# Designing a minibinder for nicotinamide-nucleotide amidohydrolase PncC

Target, PncC from Pseudomonadota: MDIISINAAEIVTSLKQSGMRICCAESCTGGMIAAAITDIAGSSAVFSRGFVTYSNQAKINMLGVKPETLTLYGAVSGQTVSEMASGAITASEDEADFAVAVSGIAGPDGGTVEKPVGLVYICVLKKGEVGQVTRYVFDGDRLSVRTQTVENALKTIGDLI

Starting binder, 63 residues: MEDREPQYRVIYRDADGREKVLEVYRIEEDGDTLFFILVENGREVWFVYDGDDKRYIEIEPLR

The site is a target strand running from Gly131 to Tyr136, together with loop residue Val130 and helical residues including Thr69 and Gln79. The binder's fourth strand lies alongside it, with backbone hydrogen bonds from binder Glu44, Trp46 and Val48 to target Arg135, Val133 and Gly131, respectively. All structures and outcomes here are computed, not measured.

Each mutant is made from the current lead, the best design so far, and compared with it. Mutations always refer to the binder.

## The paired strand and its neighbors

Q: Is W46Y/V48T predicted to improve binding?

A: No, predicted binding declines sharply. In the starting design, binder Trp46 touches target Gly78, Gln79, Tyr121 and Val133, while binder Val48 meets Ser82 and Gly131. The mutant has no reliable modelled placement. A smaller ring and an added hydroxyl may suit this patch poorly, but their effects cannot be separated.

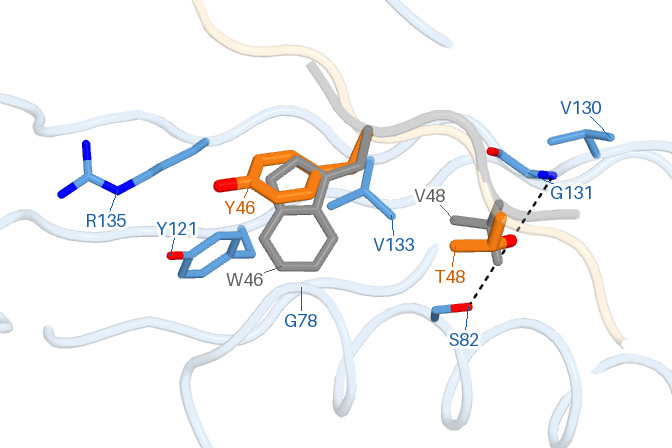
W46Y/V48T near target Tyr121, Gly131 and Val133, with old side chains gray, new ones orange and target residues blue. Here and below, any dashes link polar atoms that lie close in one sampled model; the discussion ignores those that don't recur across predictions.

Q: After R43H/E58R, how well is the binder expected to bind?

A: Probably better than before. His43 keeps the contacts Arg43 made with target Thr134 and Tyr136, and binder Tyr49 now reaches target Val130. Position 58, on the fifth strand, has no steady target contact either way. A compact ring may sit well against Tyr136, though neither mutation can be credited alone. This mutant becomes the current lead.

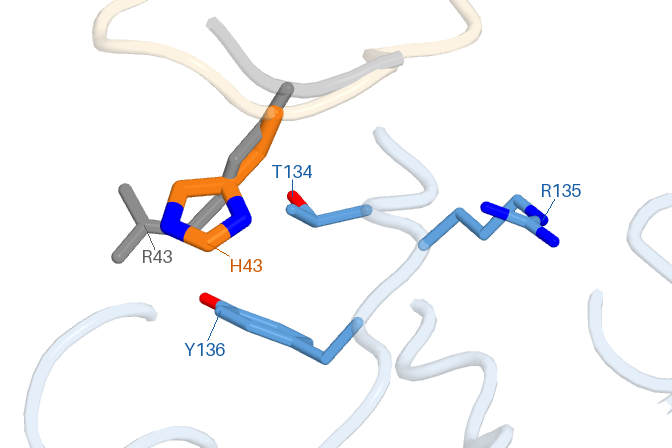
R43H beside target Thr134, Arg135 and Tyr136.

Q: Is weaker binding predicted for F47Y/V48I?

A: No, comparable binding is predicted. Tyr47 rests against target Val130 as Phe47 does. Ile48 keeps valine's contacts and backbone bond, and also reaches target Val133. These conservative changes appear tolerated, but the current lead stays.

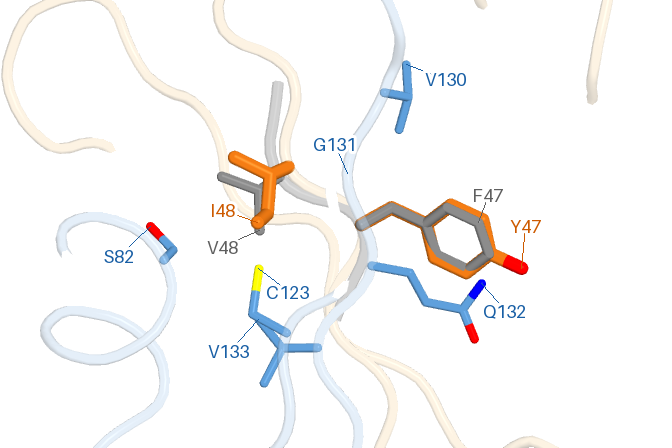
F47Y/V48I with target Ser82, Val130, Gly131 and Val133.

Q: Is Y12I/V45Q predicted to be favorable for binding?

A: No, it is predicted to be unfavorable. On the first strand, Ile12 loses the contact Tyr12 makes with target Val130. Gln45 trades valine's contact with target Gln132 for a hydrogen bond to Thr134, while binder Phe47 picks up Gln132. The new bond apparently does not repay what is lost.

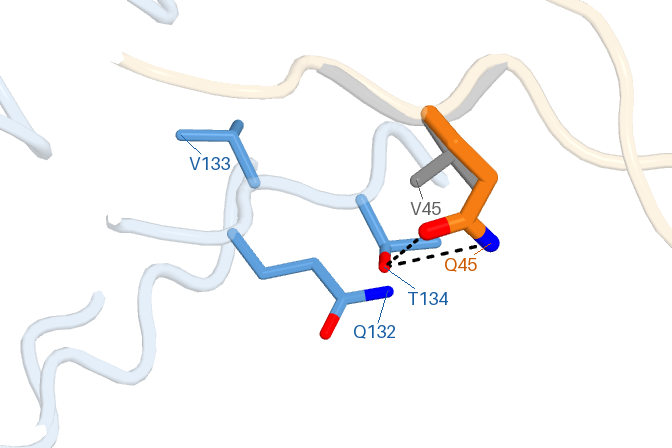
V45Q beside target Gln132, Val133 and Thr134.

## Around target Arg135

Q: In the models, would A15I/E44P outcompete the current lead?

A: No, it would plausibly lose by a wide margin. Binder Ala15, in a loop, only grazes target Gly128 and Glu129, whereas Glu44 lies against target Arg135 and pairs with its backbone. No dependable complex emerges. Proline lacks a backbone NH and disrupts strands, making it the likelier cause.

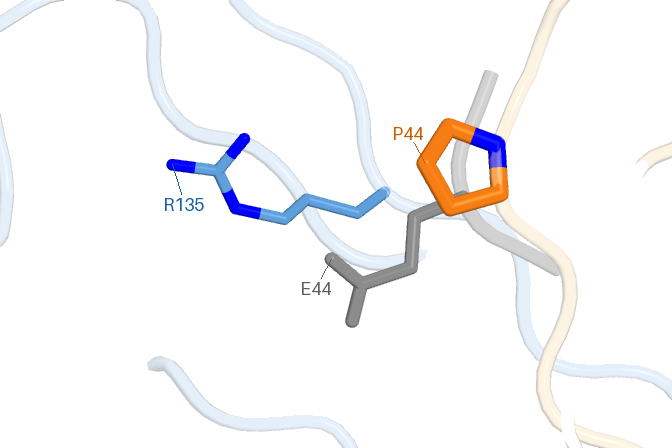
E44P opposite target Arg135.

Q: Does F35Y/E44K improve predicted binding?

A: No, predicted binding falls steeply. Binder Phe35, on the third strand, normally touches target Gln79, but this mutant cannot be placed with confidence. Lysine puts a positive charge beside target Arg135, where glutamate formed a salt bridge in the starting design, so repulsion is a reasonable inference.

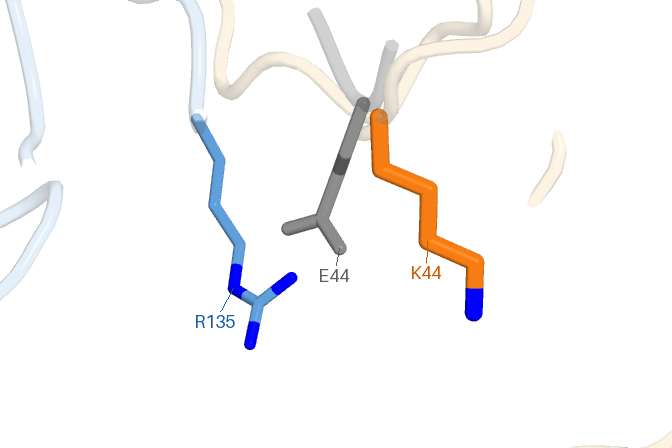
E44K beside target Arg135, with the mutant laid onto the earlier design's pose.

Q: How well is the binder expected to bind after E44D/W46F?

A: Probably much less well. Both backbone pairings survive, and binder His43 gains a hydrogen bond to the backbone of target Arg135. However, the shorter Asp44 no longer lies against Arg135, and Phe46 keeps target Tyr121 and Val133 but loses Gly78 and Gln79. Preserving charge and aromatic character seems insufficient when both side chains lose reach.

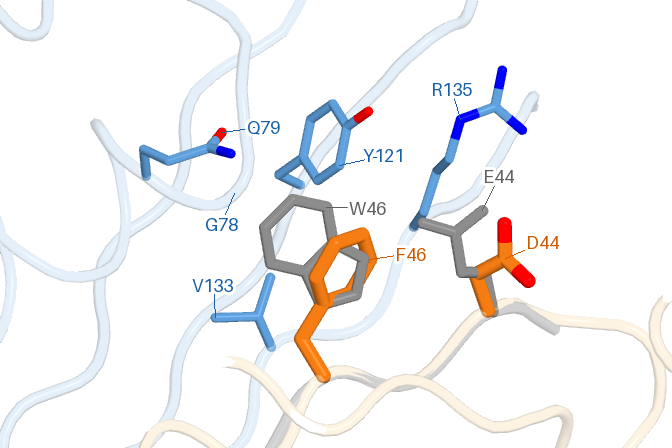
E44D/W46F with target Gly78, Gln79, Tyr121, Val133 and Arg135.

## Around target Val130 and Val133

Q: Is F35L/F47W predicted to bind less well than the current lead?

A: Yes, far weaker binding is predicted. In the current lead, these phenylalanines touch target Gln79 and Val130, respectively. The mutant yields no trustworthy arrangement, so contacts cannot settle the cause. Leu35 may cover too little, or Trp47 may be too bulky.

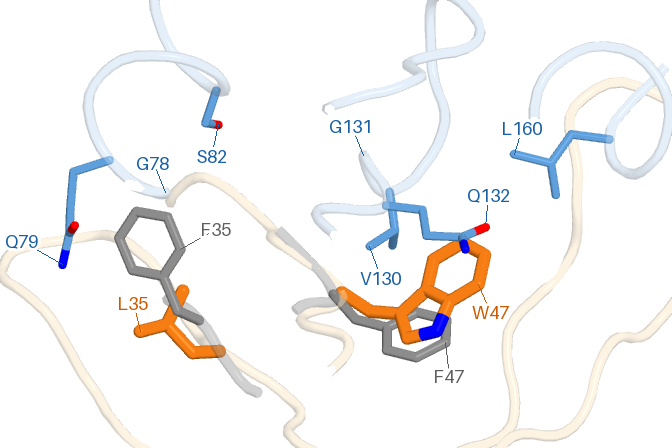
F35L/F47W with target Gln79, Ser82, Val130 and Gln132.

Q: Do the predictions make D16H/F47I a favorable change?

A: Yes, predicted binding improves. Ile47 keeps phenylalanine's contact with target Val130. In the loop, Asp16 has no steady contact, and His16 just brushes target Glu129. Removing a negative charge near Glu129 could help, as could isoleucine's preference for strands, but the contacts change too little to decide. This mutant becomes the current lead.

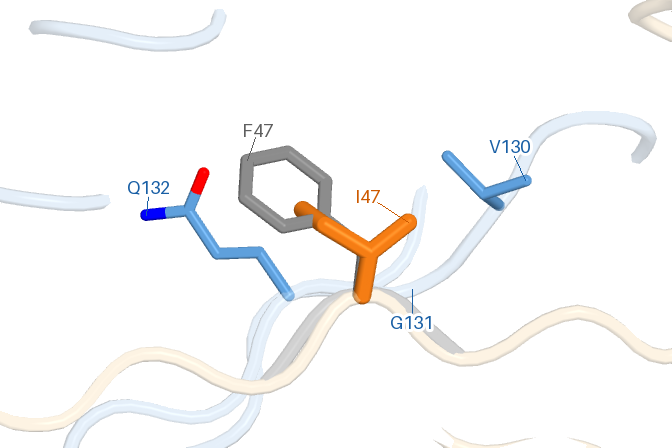
F47I beside target Val130, Gly131 and Gln132.

Q: Would Y12F/W46M be expected to outcompete the current lead?

A: No, it would plausibly lose. Phe12 still meets target Val130. Met46 retains target Gly78 and the Val133 pairing, but gives up Gln79 and Tyr121. Binder Asp30 also loses its hydrogen bond to target Thr69. New contacts from binder His43 to the Arg135 backbone and from Ile47 to Gln132 apparently fail to compensate.

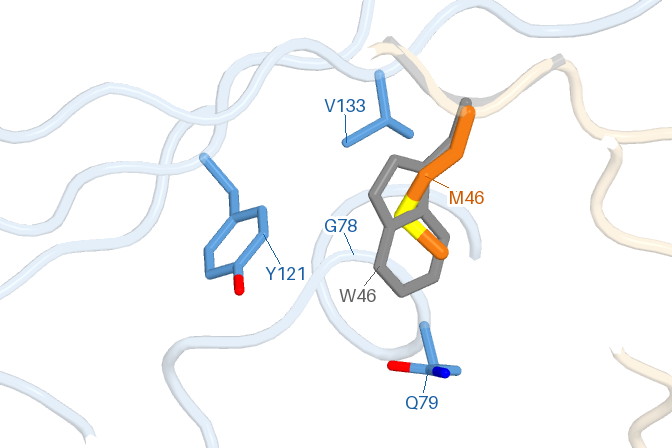
W46M among target Gly78, Gln79, Tyr121 and Val133.

Q: Is binding predicted to improve with W46M/D53S?

A: No, predicted binding declines. Loop position 53 has no steady target contact as aspartate or serine. Met46 again misses target Gln79 and Tyr121, binder Ile47 gains Gln132, and Asp30 releases Thr69. The same losses with a different partner mutation suggest that methionine cannot replace tryptophan's broad ring.

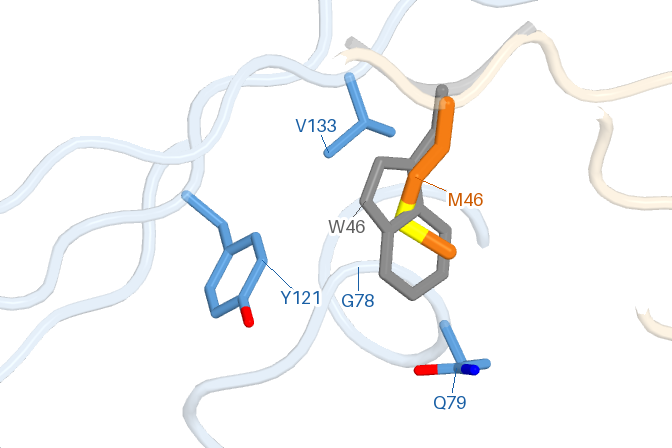
W46M with target Gly78, Gln79, Tyr121 and Val133.

## The helical face and the flanking contacts

Q: What binding is expected after A15S/F35Y?

A: Probably about the same as before. Ala15 only skims target Gly128, while Ser15 hydrogen-bonds to Glu129. Tyr35 keeps phenylalanine's contact with target Gln79. Tyrosine can evidently be accommodated here, which points toward Lys44 as the problem in F35Y/E44K. The current lead is retained.

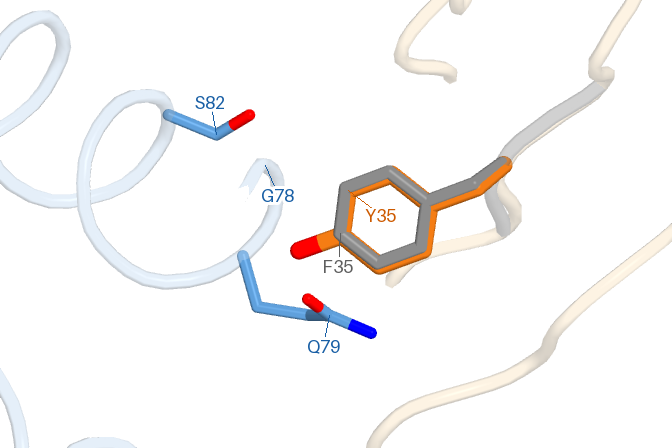
F35Y near target Gly78, Gln79 and Ser82.

Q: Is F35L/E44R expected to weaken binding?

A: Yes, much weaker binding is expected. The mutant has no credible modelled position, leaving its contacts with target Gln79 and Arg135 unknown. Arg44 may repel Arg135, as proposed for lysine. Yet Leu35 also appeared in an earlier poor mutant, so either mutation could be responsible.

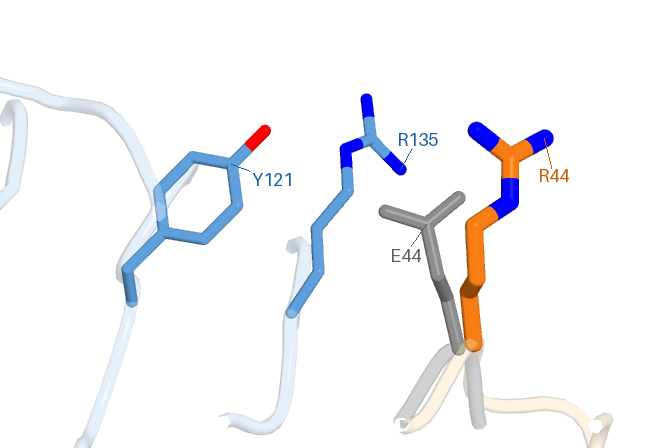
E44R near target Tyr121 and Arg135.

Q: Is Y12E/V45A favorable for predicted binding?

A: No, the prediction is strongly unfavorable. Binder Tyr12 and Val45 normally lie against target Val130 and Gln132, and without them no convincing complex forms in the model. Glutamate is a poor partner for nonpolar valine, while alanine offers less surface and favors strands less than valine does. Both may contribute.

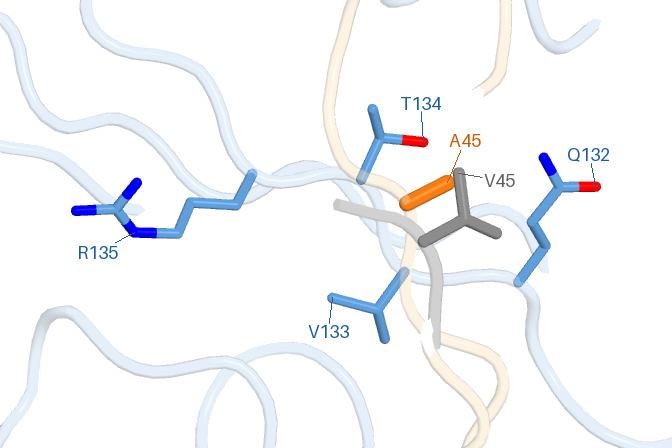
V45A opposite target Gln132, Val133, Thr134 and Arg135.

Q: Is R26E/F35Y predicted to outcompete the current lead?

A: No, it would plausibly lose. Tyr35 keeps target Gln79 and adds a hydrogen bond to Ser82, but binder Asp30 loses its bond to target Thr69. Position 26, on the second strand, has no steady target contact before or after. Since Tyr35 was tolerated alongside Ser15, the charge reversal at 26 may be acting indirectly.

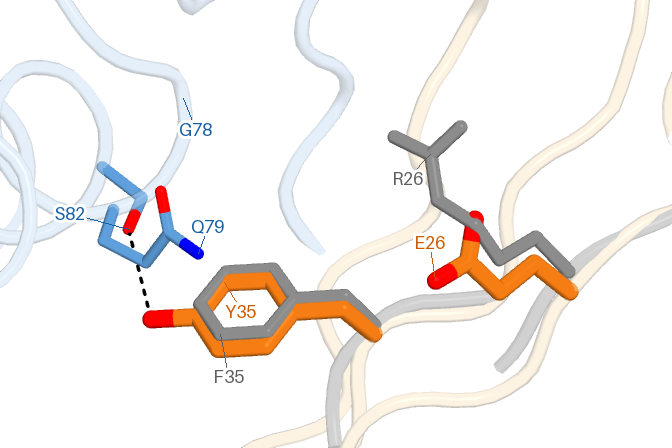
R26E/F35Y with target Gly78, Gln79 and Ser82.

Q: Does E28Q/V45A improve binding in the predictions?

A: No, predicted binding drops greatly. On the second strand, Gln28 keeps glutamate's hydrogen bond to target Gln79 and adds one to Tyr73. However, Ala45 loses target Gln132 and only skims Val133, and binder Asp30 again releases Thr69. Both Ala45 mutants fare very badly, which casts suspicion on alanine without isolating its effect.

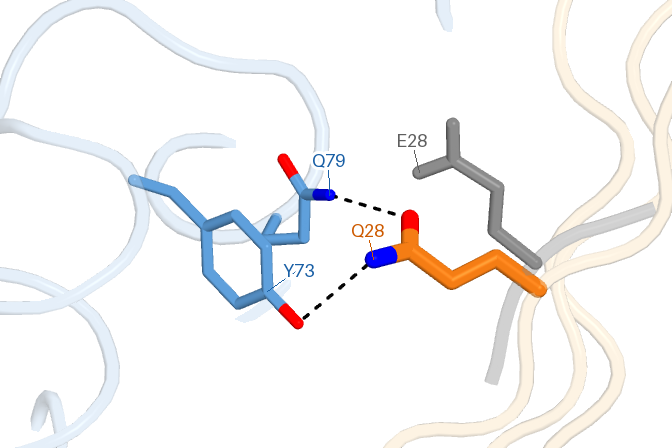
E28Q beside target Tyr73 and Gln79.

## What the target wants

The best design carries R43H/E58R and D16H/F47I. It has a confidently modelled interface and is predicted to bind better than the starting binder.

Its sequence: MEDREPQYRVIYRDAHGREKVLEVYRIEEDGDTLFFILVENGHEVWIVYDGDDKRYIRIEPLR

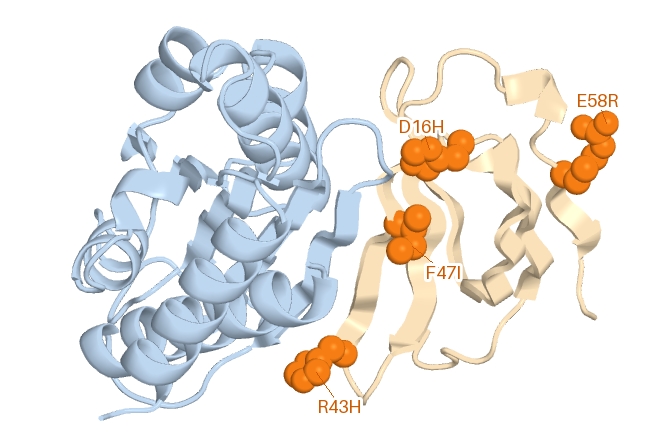
The whole final complex, with the target pale blue, the binder pale orange and side chains that differ from the start as orange spheres.

The predictions favor an intact binder strand paired with the target through positions 44, 46 and 48. Tryptophan at 46 spans the target's strands and helix, and every mutant with a smaller residue there fares worse. Glutamate is preferred at 44, opposite target Arg135, over mutants carrying proline, a positive charge or the shorter aspartate. Valine suits 45, and valine or isoleucine suits 48.

Around this strand, the models favor histidine at 43 against target Tyr136, and an aromatic ring at 12 with isoleucine at 47 against target Val130. On the helical side, they favor phenylalanine at 35, with tyrosine sometimes tolerated, and keeping the hydrogen bonds from binder Glu28 and Asp30 to target Gln79 and Thr69.

Leu35, Ala45, Trp47 and Thr48 appear only in very poor mutants and are best avoided, although mutations always come in pairs here, so individual effects remain inferences. Above all, the predictions discourage trading side-chain coverage for an extra hydrogen bond.